Nanobody replacements against the SarZ regulator of Cuniculiplasma

The site on SarZ, a helix-turn-helix transcriptional regulator from Cuniculiplasma, posed a problem of charge. It was mostly helical and rich in glutamate and aspartate, with basic side chains and a few hydrophobic ones mixed in. A binder had to find partners for charged groups that are costly to take out of water, while still fitting closely against the helices.

Target sequence: MDRENNQVDDYTRIWRSLGTIYKLMYNGMEKKFDEVGSNVLEYRILRILAESGKKTMANLADLNFVTQAWITGMTDKMEEKGYVKRVRSSDDRRVIYVELTEKGKEFIEKMRKVHDEFLKSFLSFIPPDDTSKMADIVENFSEELEKRVVTSL

Starting nanobody: EVQLLESGGGLVQPGGSLRLSCAASGRTFGIRAMGWFRQAPGKGREFVATIFKKTGSAYYGDSVKGRFTISRDNSKNTAYLQMNSLRAEDTAVYYCAARSDLGLSAFNSDGYDYWGQGTQVTVSS

Computed backbone of the complex, before any changes:
């Protein structure tokens, strides 16, 4: 007798498959960023700063679904590399922002090229007609799931 | 860059209504949600409402549930805030906000990337 469920419902299939997709894409991207001396979390932080401007540590932690301690450690490393700097708010000196340096701006543009080339190659198996449909489905998921997580608290 | 322009603020009596508009322009393709915050004198920015781009789903701050309704017209890249049954404590500068990333900071002003200049709403007899 099978000691697991004899049947996996569609919600379980969705959950397991999304987890697998995330792990496989993360691993593939991590290997590509390693080739240029970087990693996925560093890319995500630099991208956010480039697109949205300066952010606090708490904000970066929330946007990346990691602890503030983790973001602090990554920020220290990126500051040592010269990609970011800490800047105190002129309005409230207790507020510390992280912002890109000029070196950081140049590096994120290199990383965007690596990122875009990886996605084009790694996802080339998706039929062209299905790409936008799949993007819409997963975006709808992320919106509804955010609402459920933040309003159930 | 994205630019947000609020309109519709003004002076209204208690129990009255106002409708705020926020038009987004520029590179709006990447916006995932739009929302409203408010700031009364001497206070921090308080979350009012957010609405999602794809689903049109919305949620509200506790102080405005049942009285305020957020909506949007995607063809115009515009969000609206219908404010009914206004009270003196609703007096504030109302800021439109937008974000390109979803996450756990939706109730926090730090979770939003773009901001309007604000429009004053005054509820007074």
């Amino acid at each position: 007798m099978d000691r697991e469920n004899n049947q996996v419902d569609d919600y379980t299939r969705i959950w397991r498959s999304l987890g697998t997709i995330y792990k496989l894409m993360y691993n593939g991207m991590e290997k590509k960023f390693d080739e240029v001396g970087s990693n996925v979390l560093e890319y995500r932080i630099l991208r956010i700063l480039a697109e949205s401007g300066k952010k606090t540590m708490a904000n970066l932690a929330d946007l990346n679904f990691v602890t503030q301690a983790w973001i602090t450690g990554m920020t220290d490393k990126m500051e040592e590399k010269g990609y970011v700097k800490r800047v105190r708010s002129s309005d409230d000196r207790r507020v510390i922002y992280v912002e890109l340096t000029e070196k950081g701006k140049e590096f994120i543009e290199k990383m965007r090229k690596v990122h875009d080339e990886f996605l084009k190659s790694f996802l080339s198996f998706i039929p062209p007609d299905d790409t936008s449909k799949m993007a819409d489905i997963v975006e709808n998921f992320s919106e509804e799931l955010e609402k459920r997580v933040v309003t159930s608290l | 860059e994205v630019q947000l322009l609020e309109s519709g603020g003004g002076l209204v009596q208690p129990g009255g209504s106002l409708r705020l508009s926020c038009a987004a322009s520029g590179r709006t393709f990447g916006i995932r949600a739009m929302g409203w915050f408010r700031q009364a004198p001497g206070k921090g920015r308080e979350f009012v409402a957010t609405i999602f781009k794809k689903t049109g789903s919305a949620y509200y701050g506790d102080s405005v549930k049942g009285r305020f309704t957020i909506s949007r017209d995607n063809s115009k890249n515009t969000a609206y805030l219908q404010m009914n049954s206004l009270r003196a404590e609703d007096t504030a500068v109302y800021y439109c906000a937008a974000r390109s990333d979803l996450g756990l900071s939706a109730f926090n002003s730090d979770g939003y990337d773009y901001w309007g200049q604000g429009t004053q709403v005054t509820v007074s007899s």

Numbering ran sequentially along each chain and followed no antibody scheme. All structures and effects on binding here were a prediction model's estimates, plausible but never measured. Each candidate was made from the best design so far, called the template, and compared with it.

At the start, the binder's CDR1 and CDR2 lay along the target helix bearing Glu139, Glu143 and Glu146. CDR3 touched that helix too, and reached across to the target's Arg47, Asp62 and Phe65.

The first candidate changed Lys53 to Ser in CDR2 and Gly103 to Thr, Ser105 to Arg and Ala106 to Gly in CDR3. It was predicted to bind far worse. Gly103 had hydrogen-bonded through its backbone to the target's Glu146, and Ser105 had bonded to the target's Asp62, while the other two hardly touched the site. No reliable binding pose emerged, so the new side chains could not be judged individually.

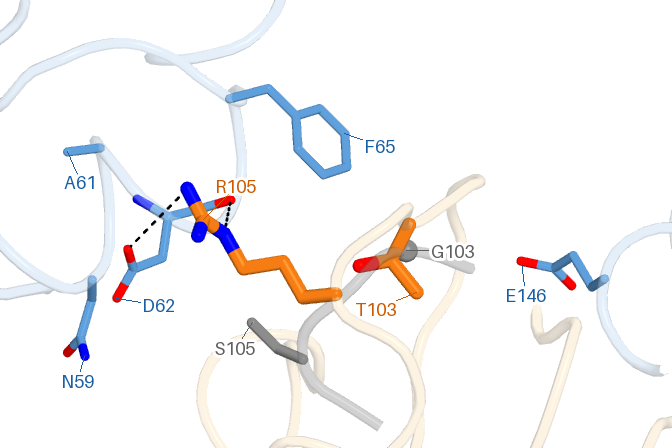
Gly103 to Thr and Ser105 to Arg near the target's Asp62, Phe65 and Glu146, with old side chains gray, new ones orange and target residues blue. The close-ups each come from a single predicted structure, whose polar contacts are dashed; the discussion ignores those that don't recur across predictions.

Phe52 to Tyr, Ser57 to Gly, Gly103 to Met and Tyr114 to Asn together came out far behind in the prediction. In CDR2, Phe52 had rested on the target's Glu143, Glu146 and Lys147, and Ser57 had hydrogen-bonded to that lysine. Gly57 removed the hydroxyl, and Met103 added bulk where there had been no side chain. Either might have mattered, but the complex was too uncertain to tell.

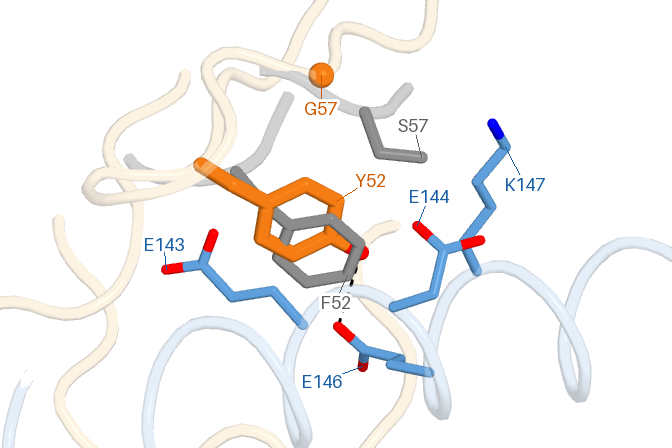
Phe52 to Tyr and Ser57 to Gly beside the target's Glu143, Glu146 and Lys147.

The next candidate combined Thr55 to Asn, Arg99 to Ser, Gly103 to Ser and Ser105 to Val, and was computed to be strongly unfavorable. Thr55 had hydrogen-bonded to the target's Glu143, and Arg99 had formed a salt bridge with its Glu146. Ser99 could not supply that charge, nor Val105 a hydroxyl for the target's Asp62. The model settled on no clear pose.

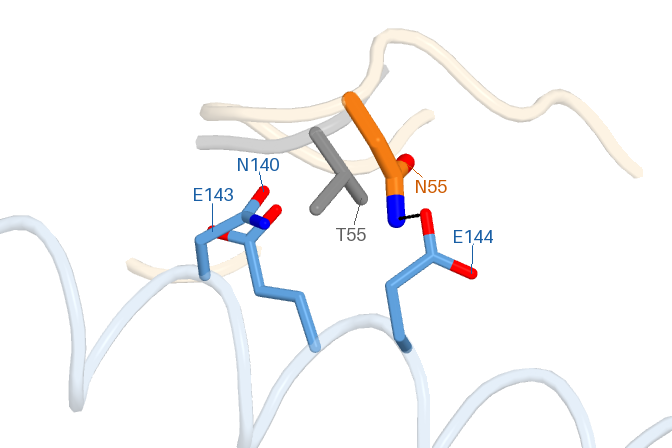
Thr55 to Asn near the target's Asn140, Glu143 and Glu144.

Phe29 to Ser and Gly30 to Ser in CDR1, with Phe52 to Tyr and Thr55 to Ser in CDR2, were predicted to improve binding. Tyr52 kept the ring's packing and added a hydrogen bond to the target's Glu146, a natural partner for a phenolic hydroxyl. Ser55 held only the backbone bond to the target's Glu143, giving up threonine's side-chain bond and packing. Positions 29 and 30 made no lasting contact before or after.

Elsewhere, the binder's Phe107 gained packing on the target's Thr151, and its Tyr114 bonded to the backbone of Glu51. The binder's Tyr59 let go of Glu146 and Val150, and its Asp110 stopped packing on the target's Asn59. Tyr52 offered a plausible explanation for the gain, though it was not tested alone. All four replacements entered the template.

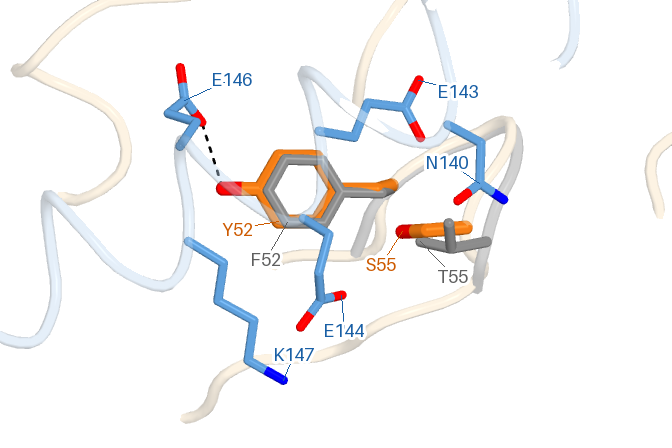
Phe52 to Tyr and Thr55 to Ser with the target's Asn140, Glu143, Glu146 and Lys147.

Lys53 to Arg, Ala58 to Thr, Asp101 to Glu and Asp110 to Glu were predicted to be harmless, with no real gain. The longer Glu101 kept the salt bridge to the target's Arg47 and reached its Ile48 and Leu63, but also approached its like-charged Glu51, which may have offset the packing. Thr58 and Glu110 made backbone hydrogen bonds to the target's Lys147 and Asn59, respectively, while Arg53 stayed peripheral. The template was unchanged.

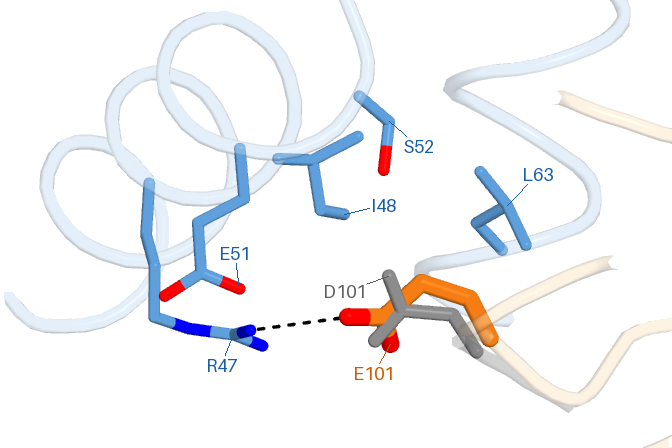
Asp101 to Glu among the target's Arg47, Ile48, Glu51 and Leu63.

A related candidate carried Lys53 to Arg, Ala58 to Thr, Asp101 to Glu and Ser105 to Arg, and came out about level in the prediction. Arg105 exchanged serine's hydrogen bond to the target's Asp62 for a salt bridge and packing. Glu101 again paired with the target's Arg47 while lying near its Glu51. The extra charge pair brought no net benefit in this company, and nothing was adopted.

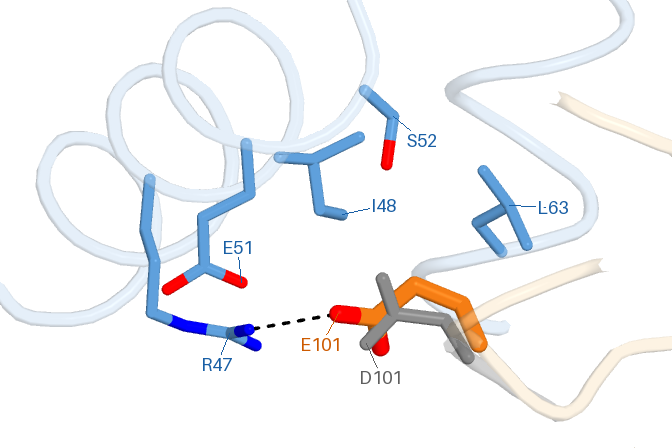
Asp101 to Glu with the target's Arg47, Ile48 and Glu51.

Tyr52 to His, Lys54 to Tyr, Gly103 to Val and Asp113 to Gly were predicted to impair binding severely. His52 still bonded to the target's Glu146 but no longer covered its Lys147. Tyr54 hydrogen-bonded to the target's Glu139, where lysine had made salt bridges with both Asp136 and Glu139. Val103 touched the target's Leu63 and lost the backbone bond to Glu146, and Gly113 gave up a salt bridge with the target's Lys55. The binder's Ser105 also lost its hold on Asp62. So much lost polar pairing probably outweighed the new contacts.

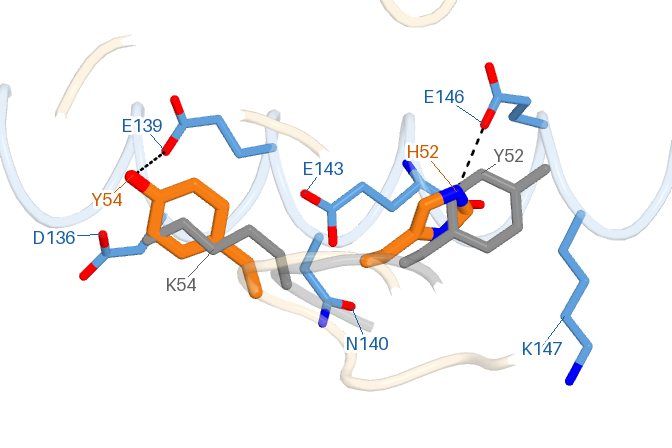
Lys54 to Tyr and Tyr52 to His facing the target's Asp136, Glu139, Glu143 and Glu146.

With Arg32 to His, Leu102 to Lys, Leu104 to Phe and Ala106 to Lys, the nanobody was predicted to bind much worse. Arg32 in CDR1 had engaged the target's Glu139, Ser142 and Glu143, and histidine is shorter and mostly uncharged. Leu102 had packed along the same helix, and Leu104 against the target's Asp62 and Phe65. No dependable pose was found, despite the lysines offered to an acidic surface.

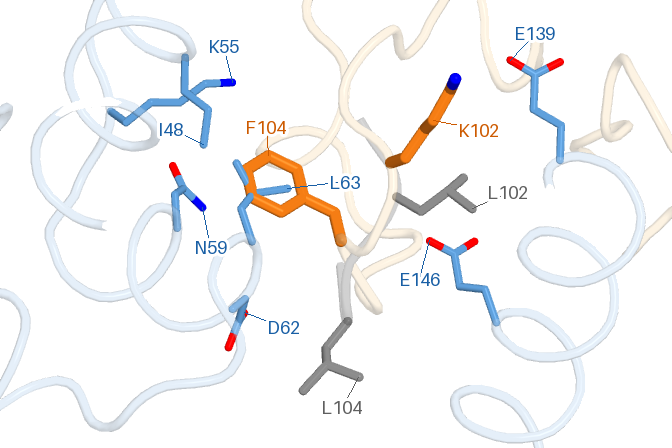
Leu104 to Phe and Leu102 to Lys, laid onto the template's pose, near the target's Asp62, Leu63, Glu139 and Glu146.

The pair Tyr52 to Trp and Lys54 to Pro was computed to be highly unfavorable. Tryptophan put a larger ring in place of the phenol bonded to the target's Glu146. Proline lacks both the charge that had paired with the target's Asp136 and Glu139 and a backbone NH to donate. These remained chemical inferences, since the binder could not be placed with confidence.

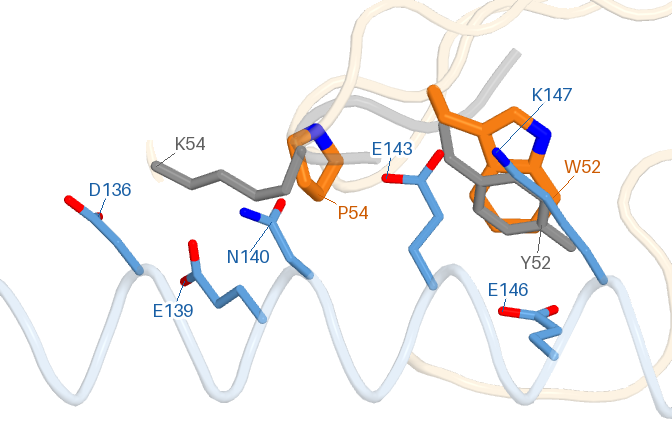
Lys54 to Pro and Tyr52 to Trp beside the target's Asp136, Glu139, Glu143 and Glu146.

Lys53 to Ser and Ala58 to Ser, both in CDR2, were predicted to be helpful. Before and after, position 53 only grazed the target's Glu143 and position 58 its Lys147, so the contacts did not explain the gain. Small polar residues may have suited the loop's own shape. Both serines joined the template.

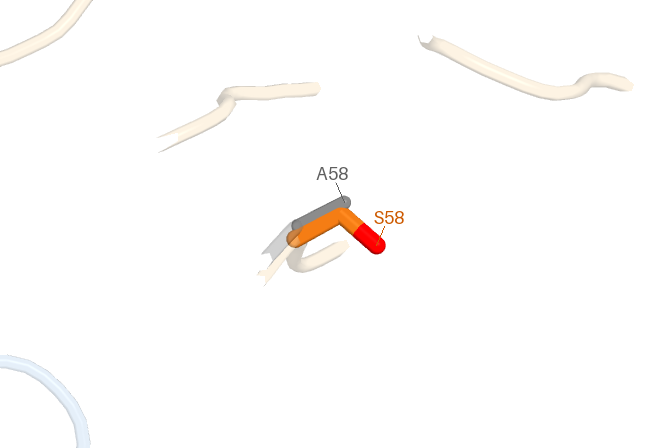
Ala58 to Ser, with no target residue close enough to be drawn.

Gly103 to Thr with Ser105 to Arg came out behind in the prediction. Thr103 kept the backbone bond to the target's Glu146 and packed on its Leu63, and Arg105 formed a salt bridge with its Asp62. However, the binder's Leu104 traded Asp62 for Val149 and Val150, and its Tyr114 lost the bond to Glu51. Because Arg105 had been tolerated in an earlier combination, suspicion fell on Thr103, which may have displaced the loop.

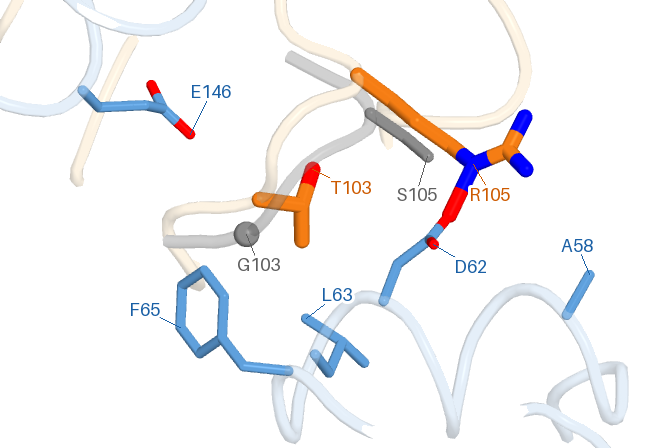
Gly103 to Thr and Ser105 to Arg near the target's Asp62, Leu63, Phe65 and Glu146.

Tyr59 to Trp and Gly103 to Leu were predicted to be very harmful. Trp59 in CDR2 kept the packing on the target's Thr151 and added its Lys147, which the binder's Tyr52 no longer reached. Leu103 met the target's Phe65 but lost the backbone bond to Glu146, and the neighboring Leu102 and Leu104 slipped off the target's Glu146 and Asp62, respectively. New hydrophobic contact apparently did not compensate for the altered CDR3 fit.

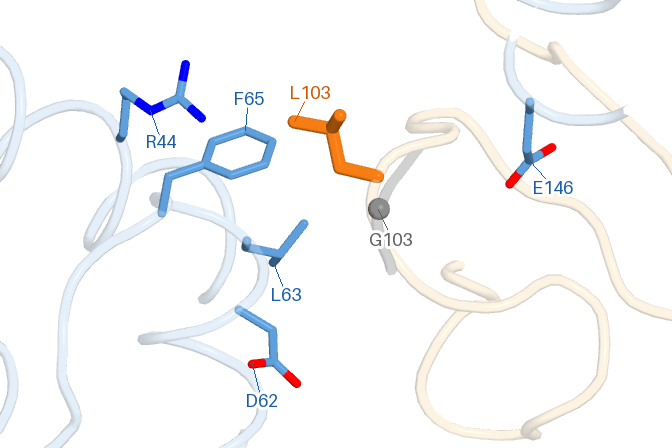
Gly103 to Leu among the target's Asp62, Leu63, Phe65 and Glu146.

Another candidate changed Arg27 to His, Tyr52 to Lys, Tyr59 to Gln and Asp110 to Gln, and fell far behind in the prediction. Arg27 had scarcely touched the target, and Asp110 had bonded through its backbone to the target's Asn59. The tyrosines had provided flat packing surfaces along the acidic helix, which flexible side chains might not reproduce. No convincing pose was available to check this.

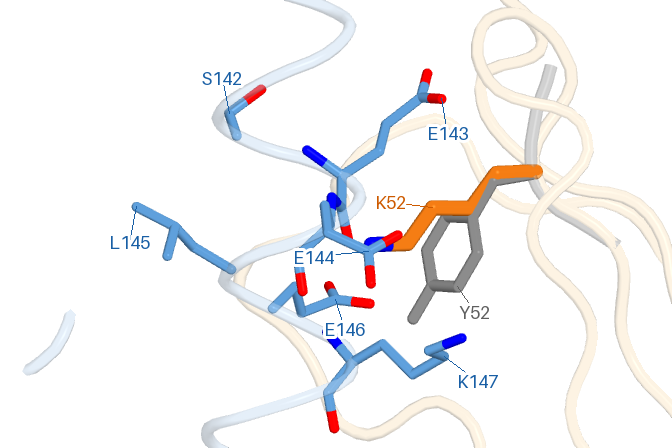
Tyr52 to Lys, laid onto the template's pose, by the target's Glu143, Glu146 and Lys147.

Binding was predicted to be greatly impaired by Arg32 to Ile, Ser53 to Tyr, Gly103 to Leu and Ser105 to Ala. Ile32 and Ala105 lacked the polar groups that had engaged the target's Glu143 and Asp62, respectively, while positions 53 and 103 became bulky. The arrangement of the complex was uncertain, leaving these possible causes unresolved.

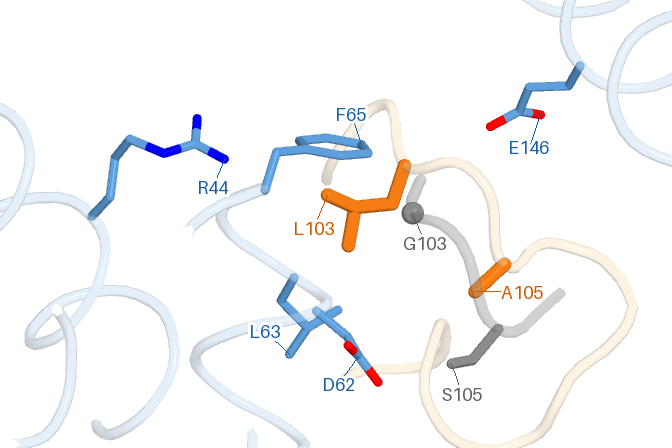
Gly103 to Leu and Ser105 to Ala near the target's Asp62, Phe65 and Glu146.

Ser55 to Pro, Tyr59 to Trp, Gly103 to Lys and Phe107 to Trp made a candidate computed to be far less favorable, again without a trustworthy pose. Proline could not donate a backbone hydrogen bond to the target's Glu143, and the tryptophans enlarged rings already resting on its Thr151. Lys103 offered a charge complementary to nearby target acids, but may have lacked room.

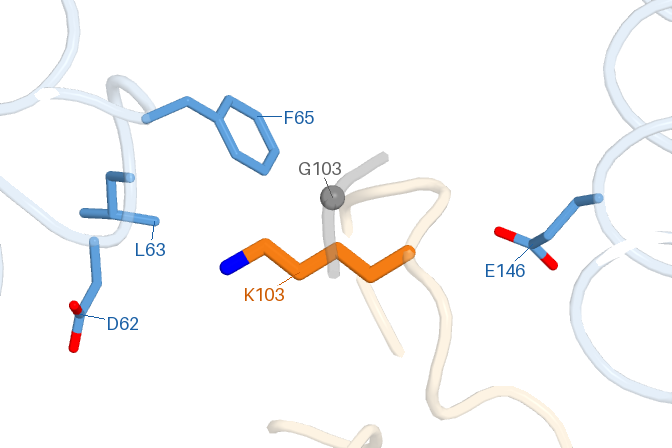
Gly103 to Lys beside the target's Asp62, Leu63, Phe65 and Glu146.

Tyr52 to Arg, Ser57 to Asp, Leu104 to Phe and Tyr114 to Gln were predicted to be markedly harmful. Ser57 had hydrogen-bonded to the target's Glu144, which an aspartate would tend to repel. The other replacements altered side chains that had met the target's Glu146, Phe65 and Glu51. With no firm pose, their shares in the loss were unknown.

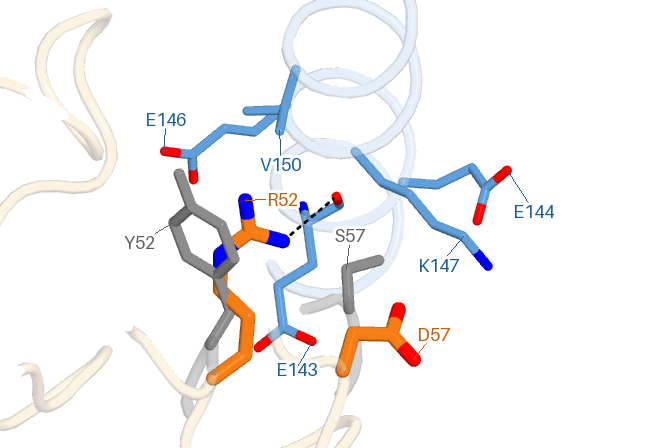
Tyr52 to Arg and Ser57 to Asp near the target's Glu143, Glu144, Glu146 and Lys147.

Tyr52 to Arg, Ser53 to Glu, Leu102 to Asp and Asp110 to Thr together were predicted to bind far worse. Leu102 had lain against the target's Ser142, Glu143 and Glu146, so Asp102, like Glu53, probably brought negative charge toward an already acidic helix. Position 52 also lost its ring. The model gave no credible placement for this candidate.

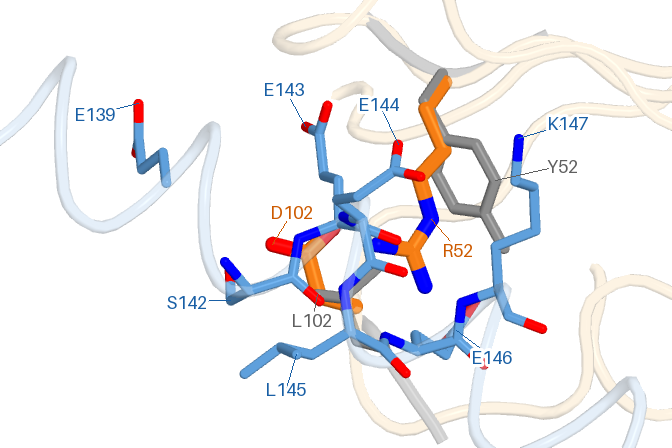
Tyr52 to Arg and Leu102 to Asp, laid onto the template's pose, with the target's Ser142, Glu143 and Glu146.

The best design overall carried Phe29 to Ser, Gly30 to Ser, Phe52 to Tyr, Lys53 to Ser, Thr55 to Ser and Ala58 to Ser, with CDR3 unchanged. It was predicted to bind far better than the starting nanobody, with a confidently modelled interface.

Final nanobody: EVQLLESGGGLVQPGGSLRLSCAASGRTSSIRAMGWFRQAPGKGREFVATIYSKSGSSYYGDSVKGRFTISRDNSKNTAYLQMNSLRAEDTAVYYCAARSDLGLSAFNSDGYDYWGQGTQVTVSS

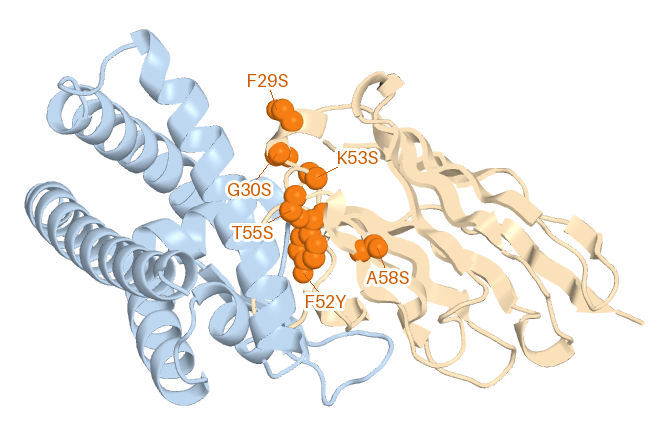
The whole final complex, with the target pale blue, the binder pale orange and side chains that differ from the start as orange spheres.

The predictions favored a binder that met the acidic helix with well-placed positive charges: Arg32 for the target's Glu143, Lys54 for its Asp136 and Glu139, and Arg99 for its Glu146. Beside them, they favored Tyr52 as a ring that could both pack and hydrogen-bond, and small serines at 53, 55, 57 and 58. The binder's Leu102, Leu104, Phe107 and Tyr59 supplied packing, while Asp101 and Asp113 paired with the target's Arg47 and Lys55, and Ser105 bonded to its Asp62.

The most consistent preference was for Gly103, whose backbone met the target's Glu146. Every candidate with a side chain there came out behind in the prediction, although each also carried other replacements. With the same caveat, the predictions argued against His, Trp, Lys or Arg at binder position 52, removing the charges at 32, 54 or 99, proline in CDR2, and new acids facing the glutamate-rich helix.